Tuning a nanobody against a Capsulimonas heme oxygenase

A glutamate on one helix of the biliverdin-producing heme oxygenase from Capsulimonas marks the site addressed here, hydrogen bonding to the backbone of a nanobody's CDR3 loop. Every structure and binding outcome below is computed, not measured.

Target sequence: MSIELLRRETRQDHQRLEDRLDIHARCATARSYRRLLERFHGFYAPYEAALKRSASLLPDSLHWESRVRLPRLIDDLAAMGVPARQCERLARCPGAPRPETRAEILGCLYVTEGSTLGGQIIRRRIHEMYGSEAPPTAFFEGYGARTGSHWRALCAAIDGALLSPTEQEAMTRVAQGVFRTLETWLCDESPHEEFDA

Starting nanobody: QVQLVETGGGLVQAGGSLRLSCAASGNISSSFIVGWFRQAPGKQRELVAAIIAGGIIRYADSVKGRFTISRDNTKGSVYLQMNSLKPEDTAVYYCAALSLRLFGPSYDYWGRGTQVTVSS

Modelled complex:
Amino acid sequence: MSIELLRRETRQDHQRLEDRLDIHARCATARSYRRLLERFHGFYAPYEAALKRSASLLPDSLHWESRVRLPRLIDDLAAMGVPARQCERLARCPGAPRPETRAEILGCLYVTEGSTLGGQIIRRRIHEMYGSEAPPTAFFEGYGARTGSHWRALCAAIDGALLSPTEQEAMTRVAQGVFRTLETWLCDESPHEEFDA
Amino acid sequence: QVQLVETGGGLVQAGGSLRLSCAASGNISSSFIVGWFRQAPGKQRELVAAIIAGGIIRYADSVKGRFTISRDNTKGSVYLQMNSLKPEDTAVYYCAALSLRLFGPSYDYWGRGTQVTVSS
């Protein structure tokens, strides 16, 4: 079962990222939250550009055209005082994945789409804690009511892809690499500073 | 598995005080948001007070200055001191420990609730 293999083989990288990310702390202040969104922008901008070039390799059942997250980040950042022209100057993740095969794309999506359900819980908590003073959370909406079905469709596509053993190894290696890239990018000191206030 | 048990609810006259306590049957990681929520008749459950990362404390506007949340870091017990109680504070009060995870499953632990009734 390819999805079960992915879960098993990425477990350590996944756990280490979650522990180091400490999303609870990132959401605790407006400054740490804005910085988190800026770093997500630096990852998703090059990543989604690469996905667009290869998305035709995936079945229509994934609704790939609706899986674009970057505009929501741009909207949230603008609402937090980082306008679009300033977003263009934000640091970009040099390790952002550039998948070129179906197996590689599925490995990337396993990681990035796997955060959408957790994102909705984060959004709910932010609104519970802050009420009318909540920061913008469009990025964490995921796909709204369709988030669960989008995740299940991806899992079905992974299991139904009939990947060869070599392809399964490539998908797994890419997924591990995405978790490691996110860990480095989100949890290490930023090489580009926030702009001067 | 964590179980949360609230104590300290009851009937009190307006202007009175109550102290709620929340005991956990297991260990609650410091990465959890811990706090108190309440649900009044006909209303949705709402935050009352929470301890967030770094010791940041949040209060609902309606209780600021009257309620105080605290935690015994040794035991992990959470307390809500409620002073100057008003009839509008009447609700079931729930202790909660809420994890926040982006990539893995989040775990929410809720107590069964304790009734607080403020009579005029």

Numbering runs sequentially along each chain, with no antibody scheme. The glutamate is target Glu18, and binder residues 101 to 104 gather around it. CDR1 and CDR2 meet target His24 and Met129. Each design is made from the running best, initially the starting nanobody.

1. Problem: True or false: the L102V variant is predicted to bind less tightly than the running best. Solution: True, far less tightly. In CDR3, Leu102 rests against target Leu21, Phe40, Ser115 and Ile122, while its backbone bonds to Glu18. With valine, the nanobody cannot be placed reliably. The shorter side chain may fail to fill this largely hydrophobic patch, and leucine stays.

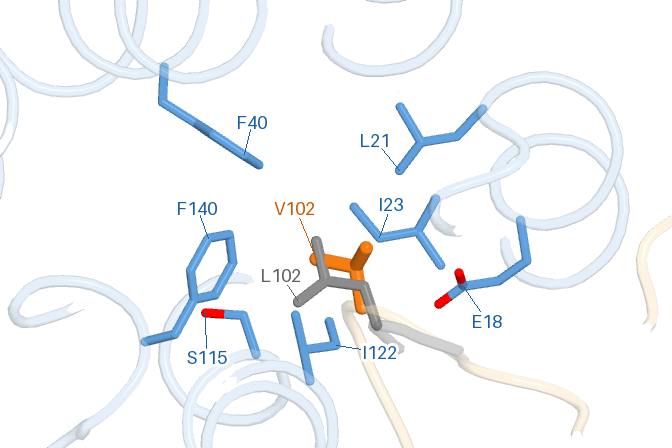
L102V near target Glu18, Leu21, Phe40, Ser115 and Ile122, with the old side chain gray, the new one orange and target residues blue. Each close-up shows one of several predicted models, with close polar atoms joined by dashes; the discussion ignores those that don't recur across predictions.

2. Problem: Should you expect S106G to boost binding? Solution: No, expect little change. Ser106 in CDR3 touches target Ile121, whereas glycine has no lasting partner. Binder Leu102 loses target Ile122 and binder Gly104 its bond to target Glu18, while binder Phe103 gains target Val111. These shifts may offset one another, and the mutation is dropped.

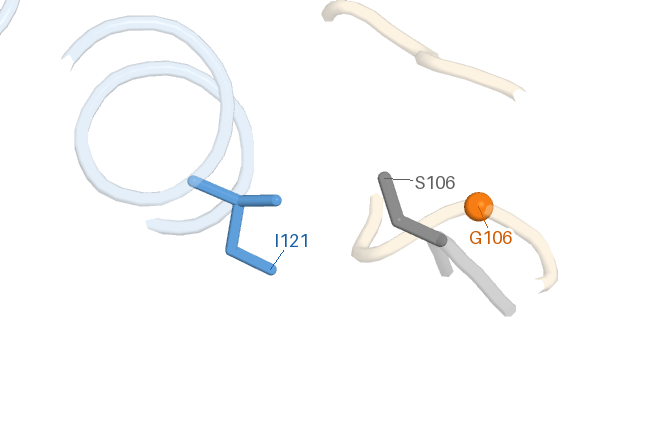
S106G beside target Ile121.

3. Problem: Is predicted binding lower or higher after S99N/S106E? Solution: Much lower. In CDR3, Ser99 only grazes target Arg125 and Ser106 meets target Ile121. The variant yields no trustworthy arrangement. Larger polar side chains may crowd the loop, but neither mutation can be blamed alone, and both are discarded.

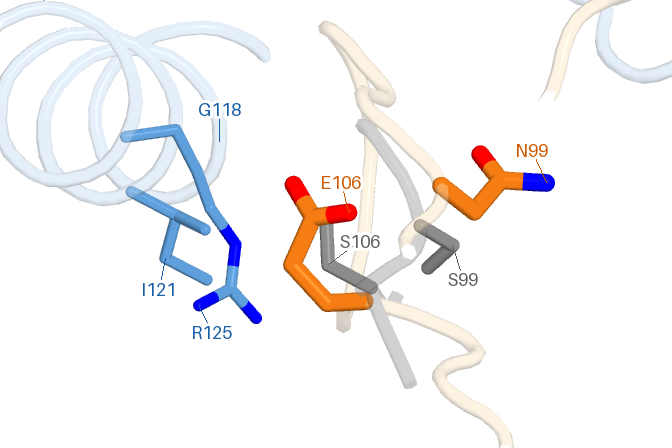
S99N/S106E with target Gly118, Ile121 and Arg125.

4. Problem: Would you expect R101P/Y107D to destabilise the complex? Solution: Yes, it is predicted to be greatly destabilised. Binder Arg101 lies against target Glu18, while binder Tyr107 has no consistent contact. The variant's placement is too uncertain to read. Proline could distort CDR3, or losing tyrosine could remove internal support. Neither mutation is kept.

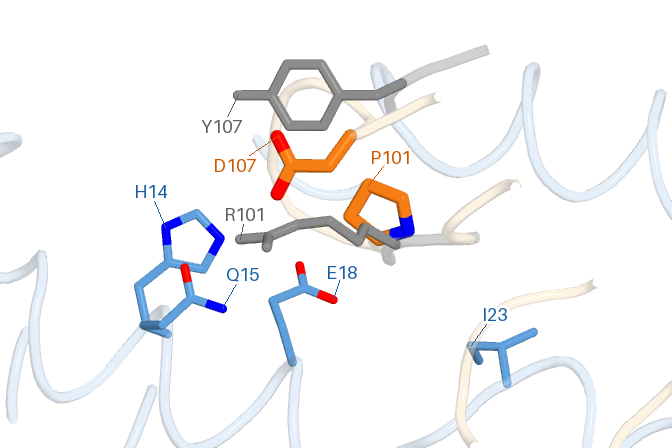
R101P/Y107D with target His14, Gln15, Glu18 and Ile23.

5. Problem: True or false: relative to the running best, F103W would favor binding. Solution: True, according to the prediction. Phe103 in CDR3 sits among target His14, Leu17, Glu18, Ser115, Phe179 and Leu182. Tryptophan keeps these neighbours, adds target Val111 and Gly114, and hydrogen bonds to the Val111 backbone. Its larger ring, with an NH donor that phenylalanine lacks, seems to suit the pocket. That apparently outweighs losing a backbone bond to target His14 and the loop's packing against target Leu21 and Ile23. F103W is carried forward.

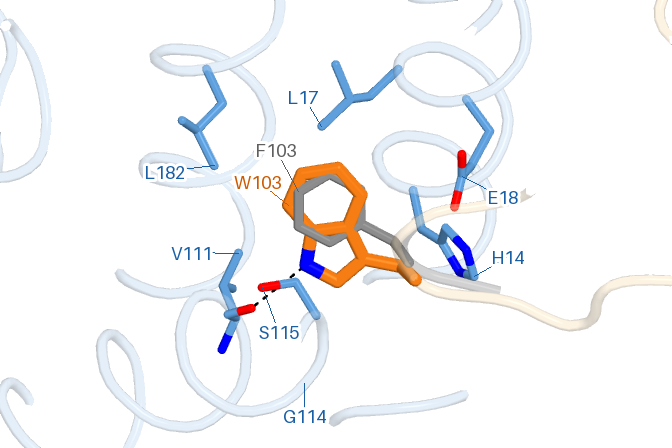
F103W among target His14, Leu17, Glu18, Val111, Gly114, Ser115 and Leu182.

6. Problem: True or false: the A53T variant is predicted to bind less tightly than the running best. Solution: False; predicted binding is roughly equal. Ala53 in CDR2 touches target Ala25, and so does threonine. The extra hydroxyl and methyl find no new partner, and alanine remains.

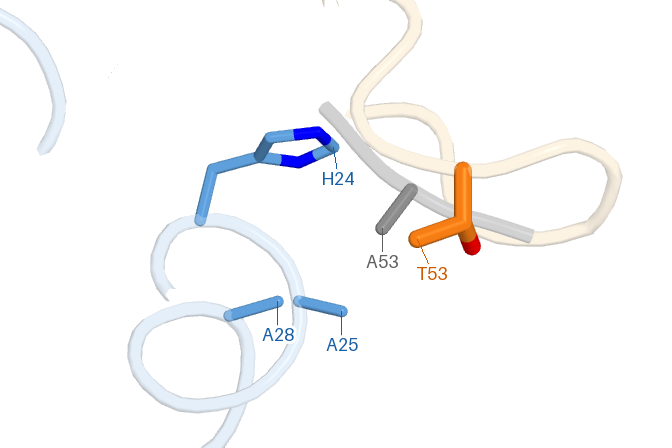
A53T with target His24, Ala25 and Ala28.

7. Problem: Should you expect R101N to boost binding? Solution: No, expect a decline. In the running best, Arg101 hydrogen bonds to target Gln15, forms a salt bridge with Asp19 and leans on Glu18. Asparagine retains only Glu18, and binder Leu102 loses target Phe40. A short, neutral side chain probably suits this acidic stretch less well, so arginine stays.

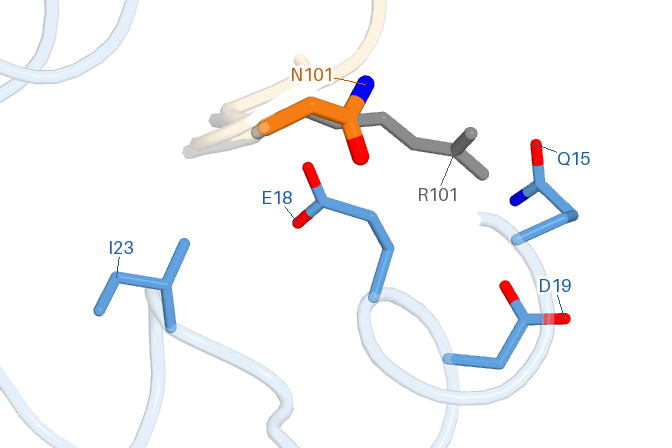
R101N with target Gln15, Glu18 and Asp19.

8. Problem: Is predicted binding lower or higher after I52T/A53I? Solution: Far lower. In CDR2, position 52 trades target Met129 for His24, and position 53 trades target Ala25 for Asp22. Binder Ser31 loses its backbone bond to target His24, while binder Ile33 and Arg58 lose contacts with target Met129. This suggests that both CDR1 and CDR2 shift, though the mutations' separate roles are unknown. The pair is dropped.

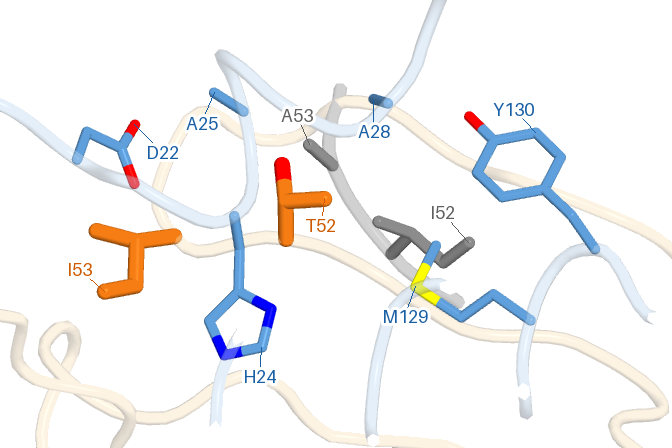
I52T/A53I with target Asp22, His24, Ala25 and Met129.

9. Problem: Would you expect A53M to destabilise the complex? Solution: Yes, the modelled complex is less stable. Methionine meets target Asp22 instead of Ala25, and binder Arg58 loses its hydrogen bond to the backbone of target Met129. The long side chain may nudge CDR2 out of place. Alanine is retained.

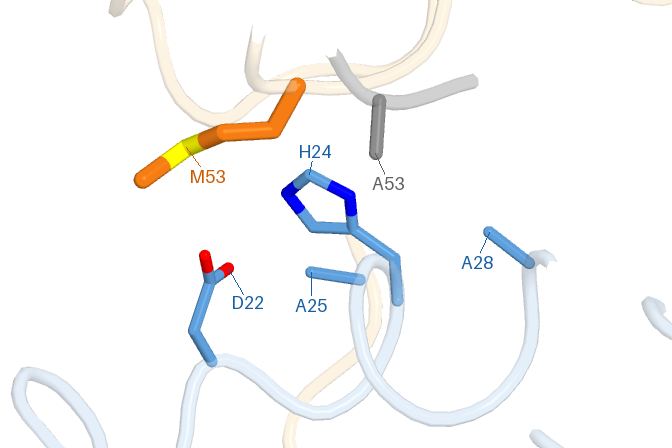
A53M with target Asp22, His24, Ala25 and Ala28.

10. Problem: True or false: relative to the running best, A53L would favor binding. Solution: False; it is predicted to disfavor binding. Leucine keeps target Ala25 and adds His24, so the contacts alone do not explain the decline. As with methionine, a bulky hydrophobic group may fit awkwardly here. The running best is unchanged.

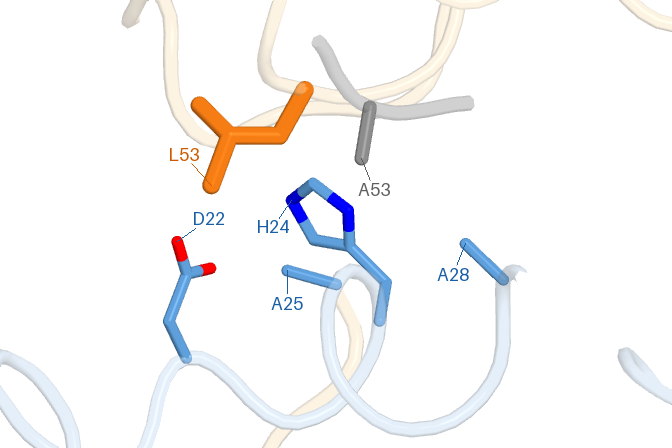
A53L with target Asp22, His24, Ala25 and Ala28.

11. Problem: True or false: the R101K variant is predicted to bind less tightly than the running best. Solution: False; the two are predicted to bind about equally. Like asparagine, lysine keeps target Glu18 but lacks the bonds to Gln15 and Asp19. Since it fares as well as arginine, positive charge or length may matter more than those particular bonds. Arginine stays.

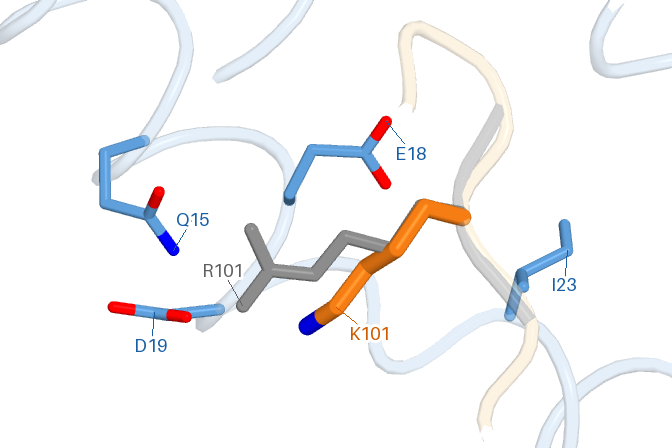
R101K with target Gln15, Glu18 and Asp19.

12. Problem: Should you expect S31I to boost binding? Solution: No, expect a steep decline. Ser31 in CDR1 bonds through its backbone to target His24, whereas isoleucine holds no stable contact. Binder Ile33 loses target His24 and Met129, and framework Leu47 also loses Met129. New contacts, from binder Phe32 to target His24 and binder Ile52 to target Tyr130, do not compensate. A branched side chain may reshape the loop and so break even a backbone bond. Serine remains.

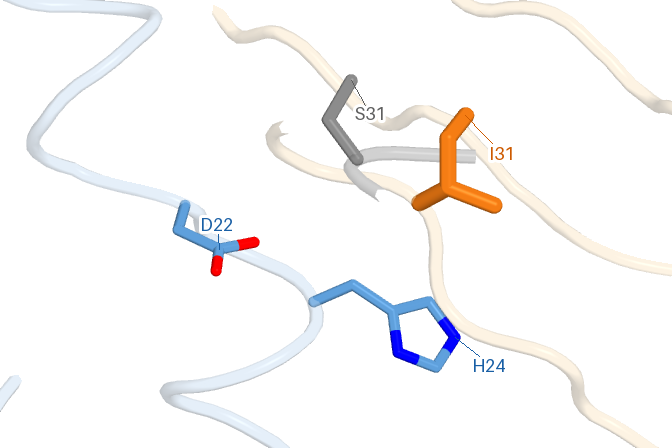
S31I with target Asp22 and His24.

13. Problem: Is predicted binding lower or higher after I52L? Solution: Neither; it is essentially the same. Leucine preserves the hydrophobic contact with target Met129 and adds Tyr130. Binder Phe32, Phe37 and Ala53 gain contacts with target His24, Met129 and Ala28, respectively. More contacts need not make a better design, and isoleucine is kept.

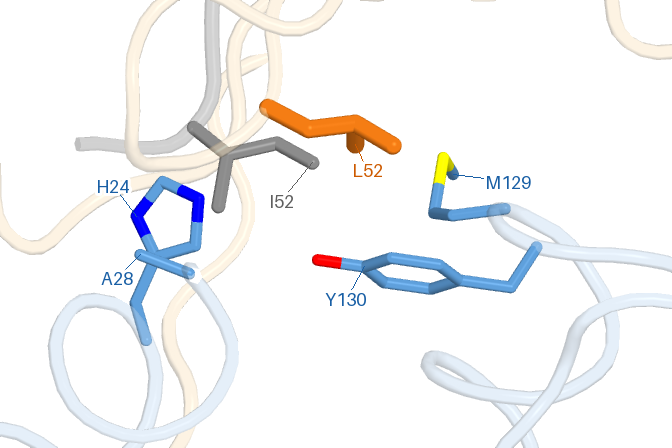
I52L with target His24, Ala28, Met129 and Tyr130.

14. Problem: Would you expect L100A/S106N to destabilise the complex? Solution: No, it is predicted to be stabilised. Leu100 in CDR3 touches target His24, Ile122 and Arg125, while alanine keeps only His24. Binder Asn106 meets target Ile121, as serine does. Binder Leu102 loses target Phe40, and binder Gly104 its bond to target Glu18. These losses do not account for the gain. The loop may settle with less strain, but neither mutation can take sole credit. Both join F103W in the running best.

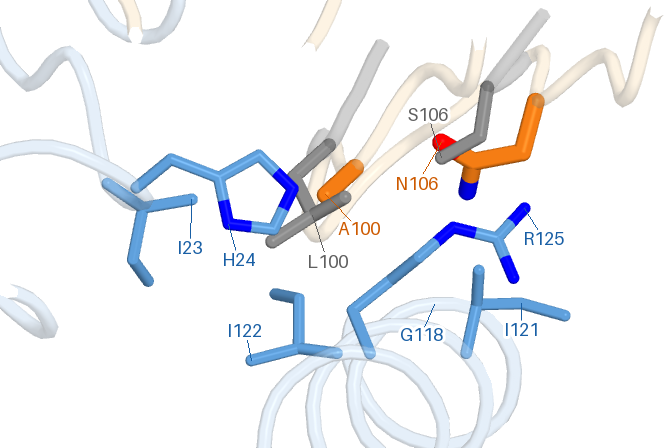
L100A/S106N with target His24, Ile121, Ile122 and Arg125.

15. Problem: True or false: relative to the running best, R58K would favor binding. Solution: False; predicted binding is about the same. Arg58 in CDR2 lies against target Met129 and Tyr130, bonds to the Met129 backbone and forms a salt bridge with target Glu133. Lysine keeps only the Met129 packing, suggesting that the rest adds little, perhaps because water competes for the polar groups. Arginine remains.

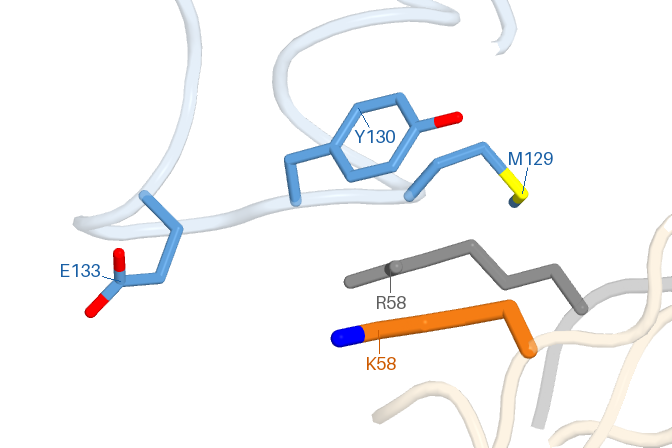
R58K with target Met129, Tyr130 and Glu133.

16. Problem: True or false: the A53N variant is predicted to bind less tightly than the running best. Solution: False; modelled binding is roughly equal. Binder Ala53 now only brushes target Asp22 and Ala25. Asparagine rests against Asp22 and hydrogen bonds to it, which may just repay the cost of shedding water from its amide. The mutation is not adopted.

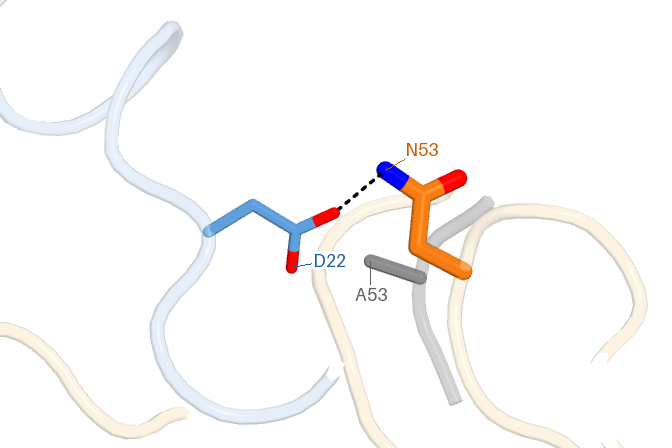
A53N beside target Asp22.

17. Problem: Should you expect L102A to boost binding? Solution: No, expect a decline. Alanine keeps the backbone bond to target Glu18 but gives up leucine's packing against target Ile23, Ser115, Ile122 and Phe140. Binder Trp103 also loses packing against target Val111 and Gly114. Gains elsewhere, with target Ala28, Arg125 and Glu18, fall short. As with valine, the patch is probably underfilled, so leucine stays.

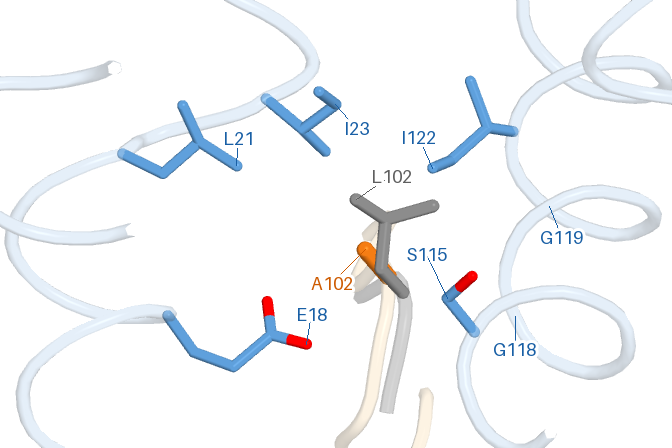
L102A with target Glu18, Ile23, Ser115 and Ile122.

18. Problem: Is predicted binding lower or higher after G104D? Solution: Higher. Gly104 in CDR3 offers only a backbone bond to target His14. Aspartate hydrogen bonds to His14, packs against target Glu18 and restores the backbone bond to it. This brings negative charges close together, but the added contacts, and perhaps a less flexible loop, appear to outweigh the repulsion. G104D is kept.

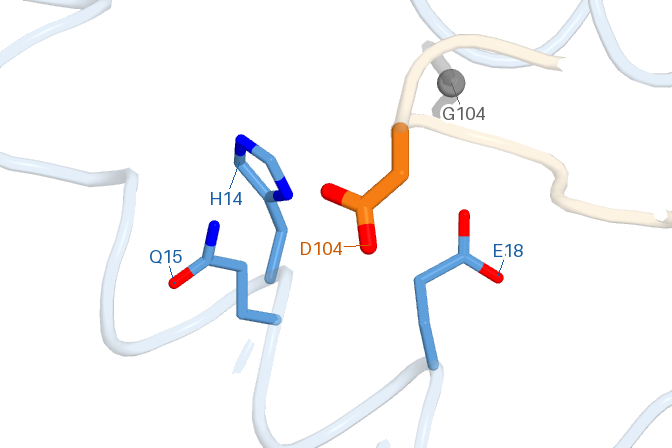
G104D with target His14, Gln15 and Glu18.

The best design overall is L100A/F103W/G104D/S106N. It is predicted to bind far better than the starting nanobody, and its interface is modelled with confidence.

Final sequence: QVQLVETGGGLVQAGGSLRLSCAASGNISSSFIVGWFRQAPGKQRELVAAIIAGGIIRYADSVKGRFTISRDNTKGSVYLQMNSLKPEDTAVYYCAALSARLWDPNYDYWGRGTQVTVSS

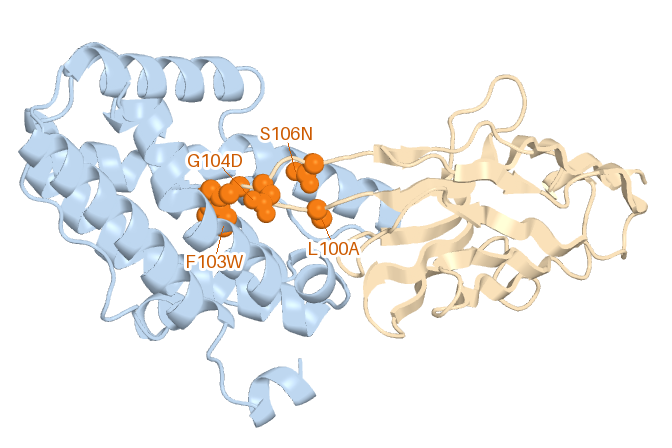
The whole final complex, with the target pale blue, the binder pale orange and the side chains changed by L100A/F103W/G104D/S106N as orange spheres.

Against this target, the predictions favor a CDR3 that presents its backbone to target Glu18 and fills the space between the surrounding helices. That means leucine at binder position 102 and tryptophan at 103, whose ring both packs and hydrogen bonds to the backbone of target Val111. On either side, they favor a long, positive side chain at 101, near target Glu18 and Asp19, and aspartate at 104, facing target His14. Binder Ala100 and Asn106 are supported as a pair.

The rest of the interface centres on target His24 and Met129. There the predictions favor keeping serine at binder position 31, isoleucine or leucine at 52, and alanine or a modest polar residue at 53, while 58 accepts arginine or lysine. They argue against shortening Leu102, placing asparagine at 101 or isoleucine at 31, and adding hydrophobic bulk at 53. S99N/S106E, R101P/Y107D and I52T/A53I are strongly disfavored as combinations.